Designing a nanobody against an ABM domain protein

The target is an ABM domain-containing protein from Actinomycetes: MDSHVLVIADVSCSPENAGEFGQVLHEFAAACRAEPGCLSYEVFRSEESPERYVSIERYADAAAFAAHRESGHFREIGLARLMPLTTARDVQMYDPPREVPPAGR

The starting binder is a nanobody: QVQLQESGGGLVQPGGSLRLSCAASGSIPGIDEVGWYRQPPGKQREWVATIDKDGKTEYADSVKGRFAISRDNAKNTVYLQMNDLKPEDTAVYYCNALLGYSFSWGQGTQVTVSS

The predicted pose of the binder on its target:
Amino acid sequence: MDSHVLVIADVSCSPENAGEFGQVLHEFAAACRAEPGCLSYEVFRSEESPERYVSIERYADAAAFAAHRESGHFREIGLARLMPLTTARDVQMYDPPREVPPAGR
Amino acid sequence: QVQLQESGGGLVQPGGSLRLSCAASGSIPGIDEVGWYRQPPGKQREWVATIDKDGKTEYADSVKGRFAISRDNAKNTVYLQMNDLKPEDTAVYYCNALLGYSFSWGQGTQVTVSS
């Protein structure tokens, strides 16, 4: 049993800014991974839509996620540097997903 | 789902003032941050100011001391009071709210500072 918070952030930028967006997002992810309560922070870029990125993030609990939102890097990189490059954003938060057992077992 | 609409832009002389509004069609979440951004002509969009659920504010260095962000939760509205306006403040101004919403930028509101 797991109490972590799962976050899936689906974020788009304009095609001309995709390189810069990716570089800033990489810097942001590195800062996030340094948070005591960040269990993982994984960044993916869509091959079919290179202006679209997805991050899959895990925080130890709700307090850890709150600390993430209050961090200096969230403000300085997320709000001040990533948001200006962002064209669309959909962030969803989940309790840990329930596993579906493999068939035939 | 919260939807945000910007208004209050216009043409103003240097040194003048304008107040921009960011109206929400639902309750602005108590834990969410609302931000103002701007896009000057031919330039990339840049952050201007943020206000959190508790009313704590932050500003970009270029506007600190001249702009004031505030919220009126009874009206579901965030304001940007812009004083001592300069030509470099000319831009389309946008607002957004972050956590818990799907988002794309709206049309914005044009501010033009010209003598």
């Amino acid at each position: 049993m797991d109490s972590h918070v799962l976050v899936i952030a689906d974020v788009s930028c304009s095609p001309e800014n995709a390189g810069e967006f990716g570089q800033v997002l990489h810097e942001f992810a590195a800062a996030c991974r340094a948070e005591p309560g960040c269990l993982s922070y994984e960044v993916f870029r869509s091959e079919e839509s290179p202006e679209r990125y997805v991050s899959i993030e895990r925080y130890a609990d709700a307090a850890a996620f709150a600390a993430h939102r209050e961090s200096g890097h969230f403000r300085e990189i997320g709000l001040a540097r990533l948001m200006p490059l962002t064209t669309a954003r959909d962030v969803q938060m989940y309790d840990p997903p329930r596993e579906v057992p493999p068939a035939g077992r | 789902q919260v939807q945000l609409q910007e208004s209050g832009g216009g043409l103003v002389q240097p040194g003048g003032s304008l107040r921009l509004s960011c109206a929400a069609s639902g309750s602005i979440p108590g834990i969410d941050e609302v931000g103002w951004y701007r896009q000057p002509p031919g330039k990339q969009r840049e952050w201007v100011a943020t206000i959190d659920k508790d009313g704590k504010t932050e500003y970009a260095d270029s506007v600190k001391g001249r702009f004031a962000i505030s919220r009126d939760n009874a009206k579901n509205t965030v304001y940007l009071q812009m004083n001592d306006l300069k030509p470099e403040d000319t831009a389309v101004y946008y607002c957004n709210a972050l956590l818990g919403y799907s988002f794309s930028w709206g049309q914005g509101t044009q501010v033009t500072v010209s003598s």

The site spans a helical surface of the target, including Arg69, Phe74, Arg75, Leu79 and Met83, and a neighbouring strand that carries Arg89 and Val91. The binder's CDR3 lies against both, its framework residues Tyr37, Trp47 and Trp105 cover the stretch from target Leu79 to Thr87, and its Asp32 and Glu58 form salt bridges with target Arg69 and Arg75, respectively. Numbering runs sequentially along each chain and follows no antibody scheme.

All structures and binding effects here are computed predictions, not measurements. Each variant edits the working design, the best binder so far, which at first is the starting nanobody.

What does L98P+L99E do in CDR3?

Result: predicted affinity is essentially unchanged. Binder Pro98 keeps leucine's backbone hydrogen bond to target Arg89 and its contact with Leu79, trading Phe74 for Met83. Binder Glu99 lies against target Arg69, as leucine did, and reaches Phe74, but forms no salt bridge. The contacts mostly rearrange, and neither edit is kept.

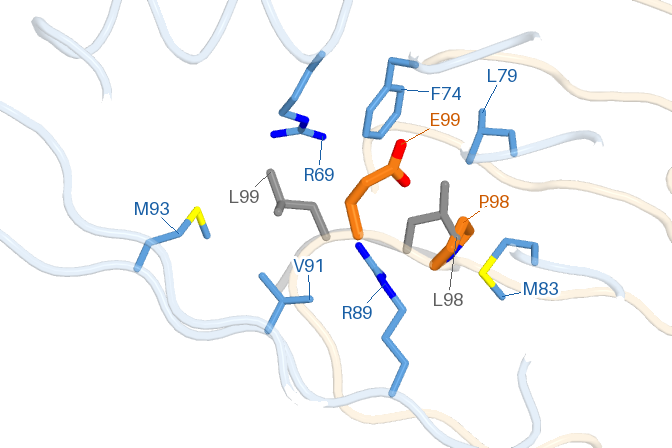
L98P+L99E near target Arg69, Phe74, Leu79 and Met83, with old side chains gray, new ones orange and target residues blue. Only one of the repeated predictions is pictured each time, with dashes for its possible hydrogen bonds; some don't hold up in repeat predictions, and the text doesn't count them.

How does L98W+L99R fare at the same positions?

Result: it is predicted to destabilize the complex greatly. The variant has no reliable modelled placement, so its contacts cannot be read. Binder Leu98 rests against target Phe74 and Leu79, and tryptophan may be too bulky there, but Leu99, beside target Arg69, changes too. The working design stays.

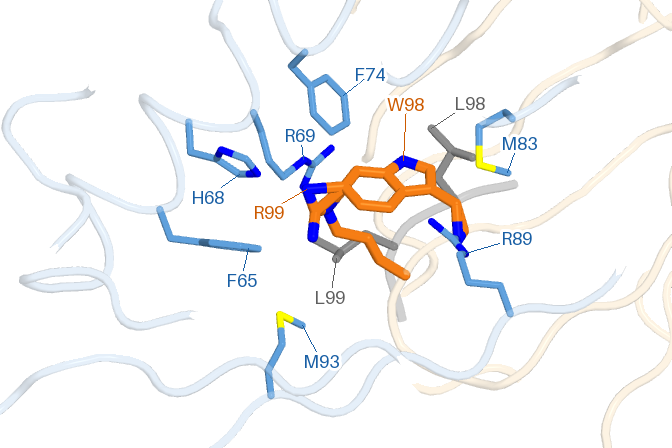
L98W+L99R with target Arg69, Phe74, Met83 and Arg89.

What happens with L98F+S104T?

Result: predicted affinity holds about level. Binder Phe98 extends leucine's contacts with target Phe74 and Leu79 to Met83 and Arg89, and its backbone hydrogen bond moves from Arg89 to Arg69. Binder Thr104 meets target Ala88, where serine only grazed Thr87. A ring apparently fits at 98, yet the wider contact brings no clear gain, and the edits are dropped.

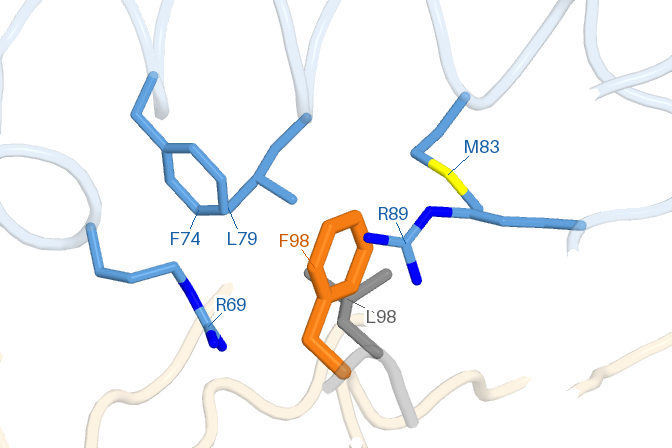
L98F among target Arg69, Phe74, Leu79, Met83 and Arg89.

And N96Y+F103L?

Result: predicted affinity is far lower, and no trustworthy bound arrangement emerges. In the working design, binder Asn96 skims target Met83, while Phe103 covers Met83, Ala88 and Arg89 and bonds to the backbone of Arg89. Tyrosine might crowd this area, but the pair cannot separate the two edits. Both are discarded.

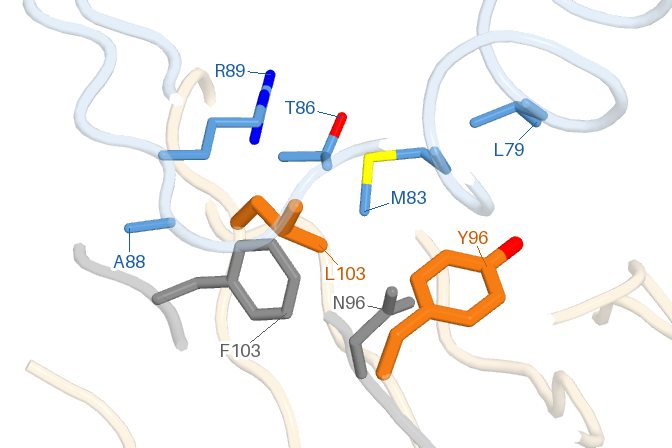
N96Y+F103L laid onto the earlier design's pose, near target Leu79, Met83, Ala88 and Arg89.

What do the arginines of L99R+S104R bring?

Result: the variant is predicted to leave stability much as it was. Binder Arg99 adds hydrogen bonds with target Arg69 and contact with Phe74, but puts positive charge near Arg69 and Arg75. Binder Arg104 reaches target Ala88 and forms a salt bridge with Asp90, and binder Tyr101 settles against target Val91. Gains and repulsion may cancel, and nothing is kept. Arginine being tolerated at 99 here makes Trp98 the likelier problem in L98W+L99R.

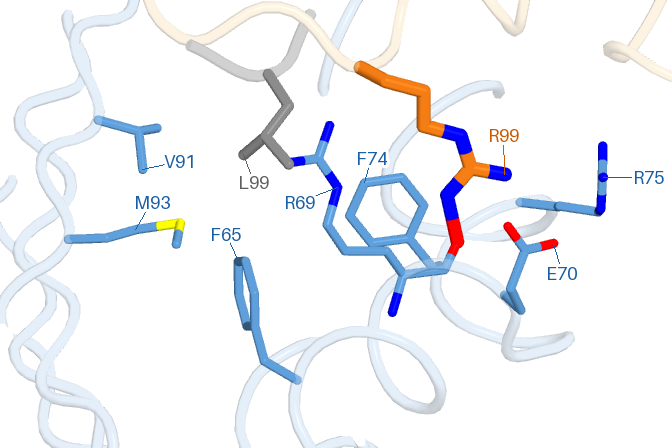
L99R near target Arg69, Phe74 and Arg75.

Where does D32E+N96T leave the design?

Result: predicted affinity barely moves. The longer Glu32 of the binder loses aspartate's salt bridge with target Arg69, and Thr96 skims target Met83 just as asparagine did. Binder Gln44 also loses its hydrogen bond to target Asn17. These polar links seem to contribute little, perhaps because water competes for them. The working design is unchanged.

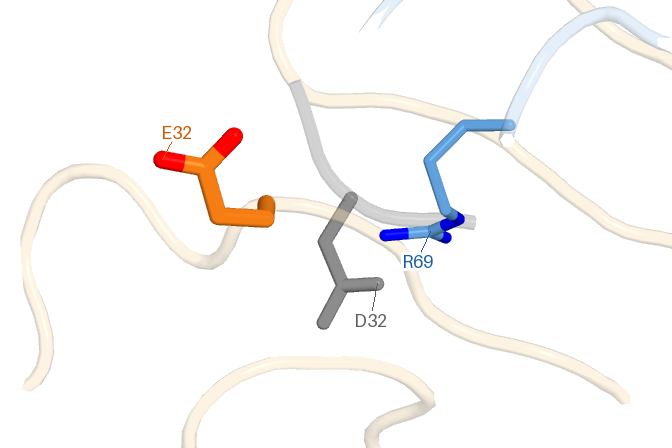
D32E with target Arg69.

What follows from Y101W+F103E?

Result: the complex is predicted to be strongly destabilized, with no dependable position for the binder. Its Tyr101 had only brushed target Arg89 and Val91, whereas Phe103 had covered Met83, Ala88 and Arg89. Putting a charge on that largely nonpolar surface is a plausible cost, although tryptophan may share responsibility. Neither edit stays.

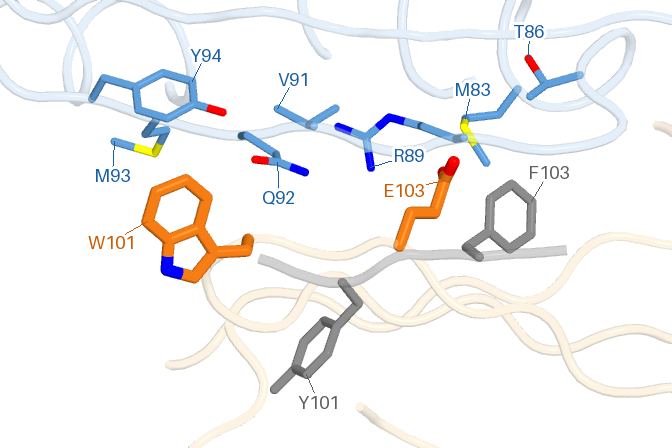
Y101W+F103E laid onto the earlier design's pose, near target Met83, Arg89, Val91 and Met93.

How does the loop respond to L99T+G100V?

Result: the pair is predicted to stabilize the complex. Binder Thr99 replaces leucine's packing against target Arg69 with a backbone hydrogen bond. Glycine at 100 had no lasting contact, while valine lightly touches target Phe65, Arg69, Arg89, Val91 and Met93. Binder Glu33, Arg45 and Asn96 gain contacts with target Leu79, Pro84 and Met83, respectively, though binder Leu98 leaves target Leu79 and Phe103 loses its backbone bond to target Arg89.

Two beta-branched residues may stiffen the loop in a useful shape, but neither can be credited alone. This becomes the working design.

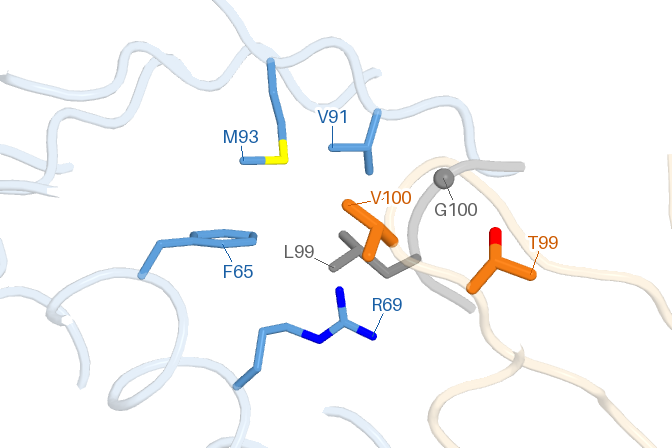
L99T+G100V near target Phe65, Arg69, Val91 and Met93.

On this background, what does N96G+Y101L do?

Result: predicted affinity is lower. Binder Leu101 preserves what tyrosine now provides, a backbone hydrogen bond with target Val91 and contact with Met93. Binder Gly96, however, gives up asparagine's contact with target Met83, and Phe103 withdraws from target Thr86 and Ala88. Despite a new bond from binder Val100 to target Arg69, removing the side chain at 96 may loosen the base of the loop. The variant is set aside.

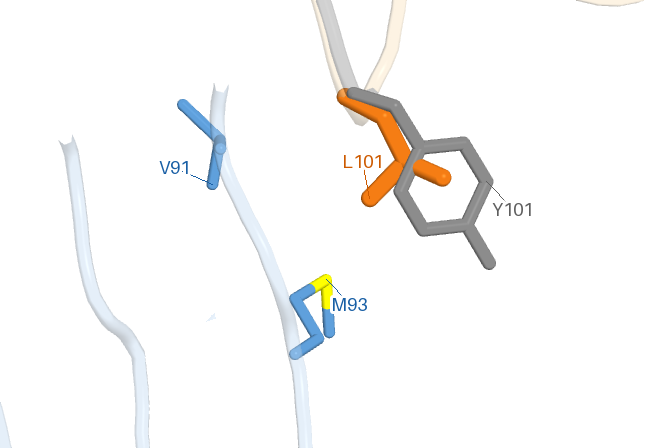
Y101L beside target Val91 and Met93.

What about E58Y+Y101I, which edits CDR2 and CDR3?

Result: predicted affinity drops sharply, and the binder shifts on the target. Its Tyr58 meets target Leu79, where glutamate had grazed Arg75. Its Ile101 lacks the backbone bond with target Val91 and only brushes Met93. Binder Trp47 moves onto target Met83 and Pro84, while Tyr37 loses its hold on target Leu79 and Pro84. The new contacts apparently do not repay the displacement, and the edits are dropped.

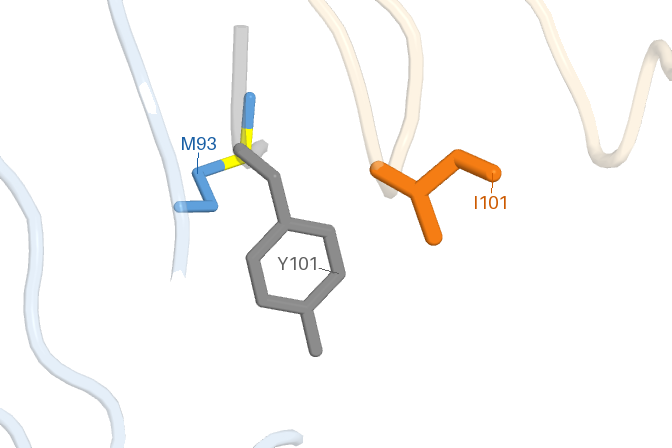
Y101I beside target Met93, with the old binder laid onto the new pose.

What is the effect of E33N+D52T, which removes two negative charges?

Result: there is little difference in predicted affinity. Binder Asn33 keeps contact with target Leu79 but loses glutamate's salt bridges to Arg69 and Arg75. Binder Thr52 only grazes target Arg75, with which aspartate had paired. These salt bridges may barely repay the cost of stripping water from the charges. The working design stands.

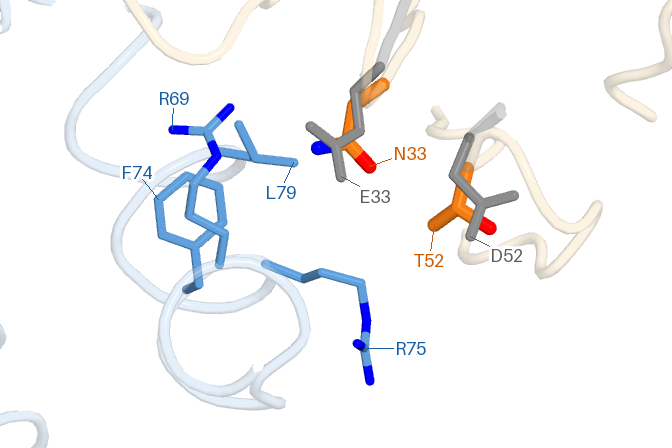
E33N+D52T near target Arg69, Phe74, Arg75 and Leu79.

How do D52T+E58Y behave together?

Result: they are predicted to destabilize the complex severely. Binder Thr52 exchanges the salt bridge with target Arg75 for a hydrogen bond, and Tyr58 again reaches target Leu79. The same shift recurs, with binder Tyr37 and Glu33 pulled off target Leu79. Since E58Y is common to both shifted variants and D52T was tolerated before, the ring at 58 is the likely cause. Neither edit is kept.

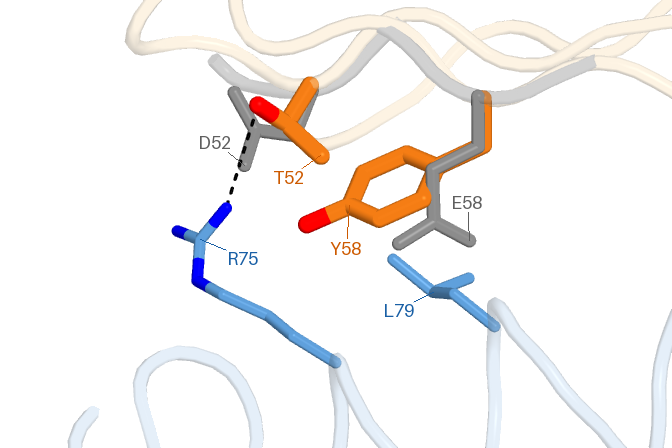
D52T+E58Y near target Arg75 and Leu79, with the old binder laid onto the new pose.

What comes of D52N+Y101L?

Result: predicted affinity stays about the same. Binder Asn52 loses the salt bridge to target Arg75, while Leu101 retains the backbone bond with target Val91 and lies against Val91 and Met93. The edits are not carried forward, but leucine's tolerance here points toward Gly96 as the cost in N96G+Y101L.

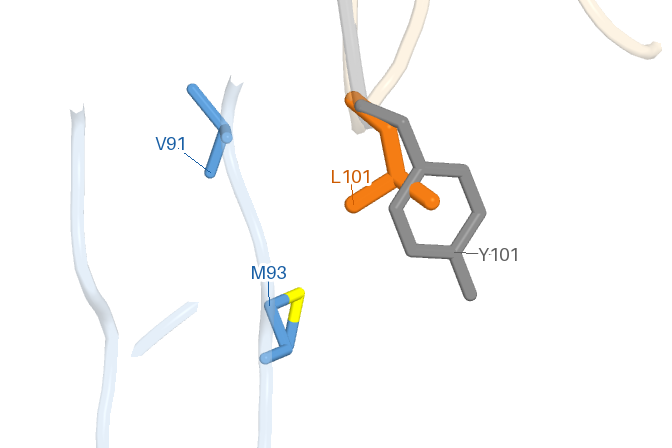
Y101L with target Val91 and Met93.

What does E33Y+E58D do around the target's arginines?

Result: predicted affinity is much higher. Binder Tyr33 gives up glutamate's salt bridges, hydrogen bonds to the backbone of target Arg69, and spreads over Phe74, Arg75 and Leu79. The shorter Asp58 of the binder forms a salt bridge with target Arg75, which Glu58 had only grazed. Binder Val100 gains packing against target Arg69, while Trp105 loses its bond to target Thr86.

The edits may complement each other, a ring covering the hydrophobic patch while an acid pairs with the arginine beside it, though their shares are unknown. Both enter the working design.

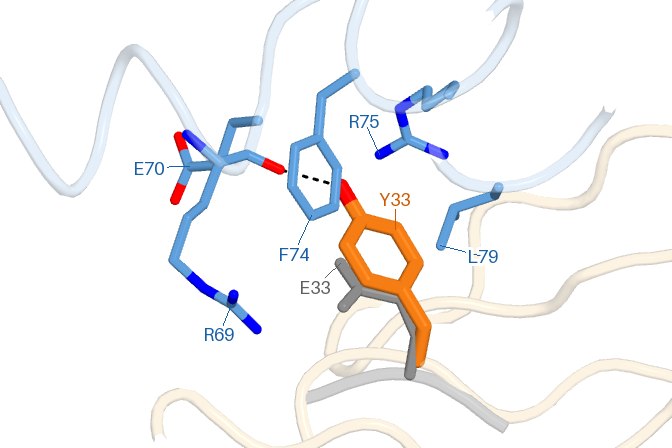
E33Y among target Arg69, Phe74, Arg75 and Leu79.

How does Y33R+F103N compare?

Result: it is predicted to destabilize the complex. Binder Arg33 keeps the bond to the backbone of target Arg69, still touches Phe74 and pairs with Glu70, but loses Leu79 and brings positive charge near Arg69 and Arg75. Binder Asp52 and Lys53 lose their salt bridges. Binder Asn103 retains only target Met83, whereas phenylalanine also covered Thr86 through Arg89. Both repulsion and lost nonpolar contact probably matter, and the working design stays.

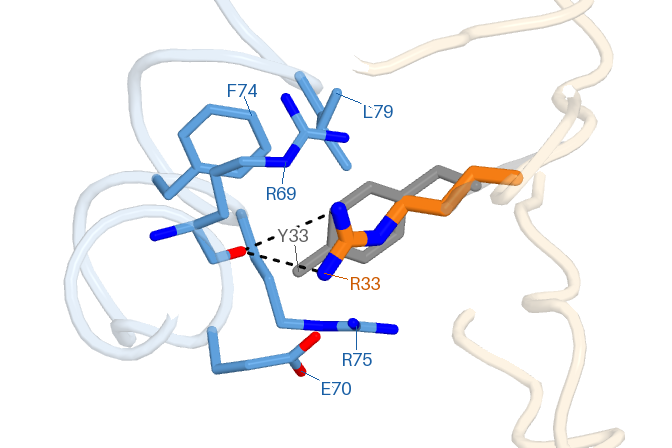
Y33R near target Arg69, Glu70, Phe74, Arg75 and Leu79.

What happens when Y101S+F103L replaces two rings in CDR3?

Result: predicted affinity is higher, and both edits are kept. Binder Ser101 maintains the backbone bond with target Val91, which needs no ring. Binder Leu103 still covers target Met83, Ala88 and Arg89, releasing Thr86 and Thr87. Binder Leu98 gains target Met83 and Trp105 regains its bond to target Thr86, while Asn96 and Ser102 lose contacts. Smaller side chains may let the loop settle, but the contacts do not clearly explain the gain. Leucine's acceptance at 103 also casts suspicion on Tyr96 in N96Y+F103L, although that background differed.

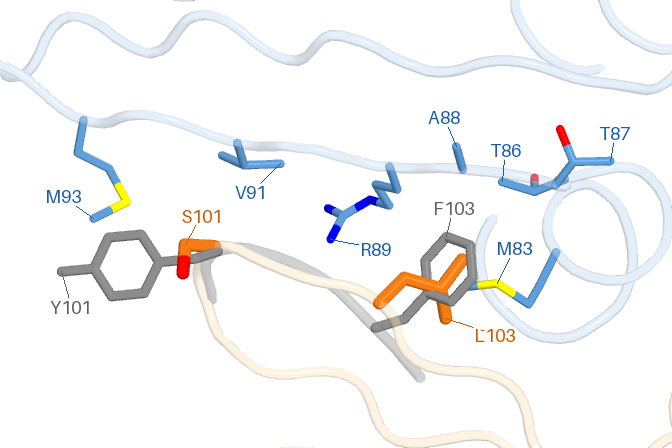
Y101S+F103L along target Met83, Ala88, Arg89, Val91 and Met93.

The best design overall carries E33Y+E58D+L99T+G100V+Y101S+F103L, with a confidently modelled interface and far higher predicted affinity than the start: QVQLQESGGGLVQPGGSLRLSCAASGSIPGIDYVGWYRQPPGKQREWVATIDKDGKTDYADSVKGRFAISRDNAKNTVYLQMNDLKPEDTAVYYCNALTVSSLSWGQGTQVTVSS

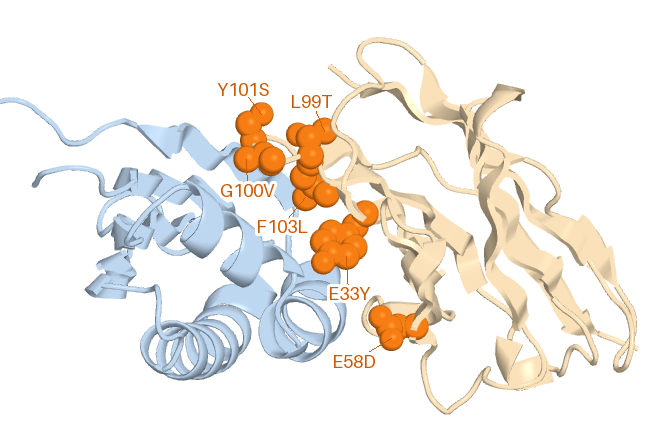
The final complex, with the target pale blue, the binder pale orange and side chains that differ from the start as orange spheres.

What, then, does this target want? The predictions favor nonpolar cover for its Phe74, Leu79 and Met83, with an acid beside Arg75. On the binder, that means tyrosine at 33 together with aspartate at 58, supported by framework Tyr37, Arg45, Trp47 and Trp105. In CDR3 they favor moderately sized hydrophobic side chains at 98 and 103, threonine and valine at 99 and 100, and a backbone bond from 101 to target Val91, for which serine suffices. The salt bridges from binder positions 32 and 52 appear less important.

The predictions most clearly disfavor tyrosine at binder position 58. With less certainty, since edits came in pairs, they also argue against tryptophan at 98, tyrosine or glycine at 96, arginine at 33, and a polar or charged side chain at 103.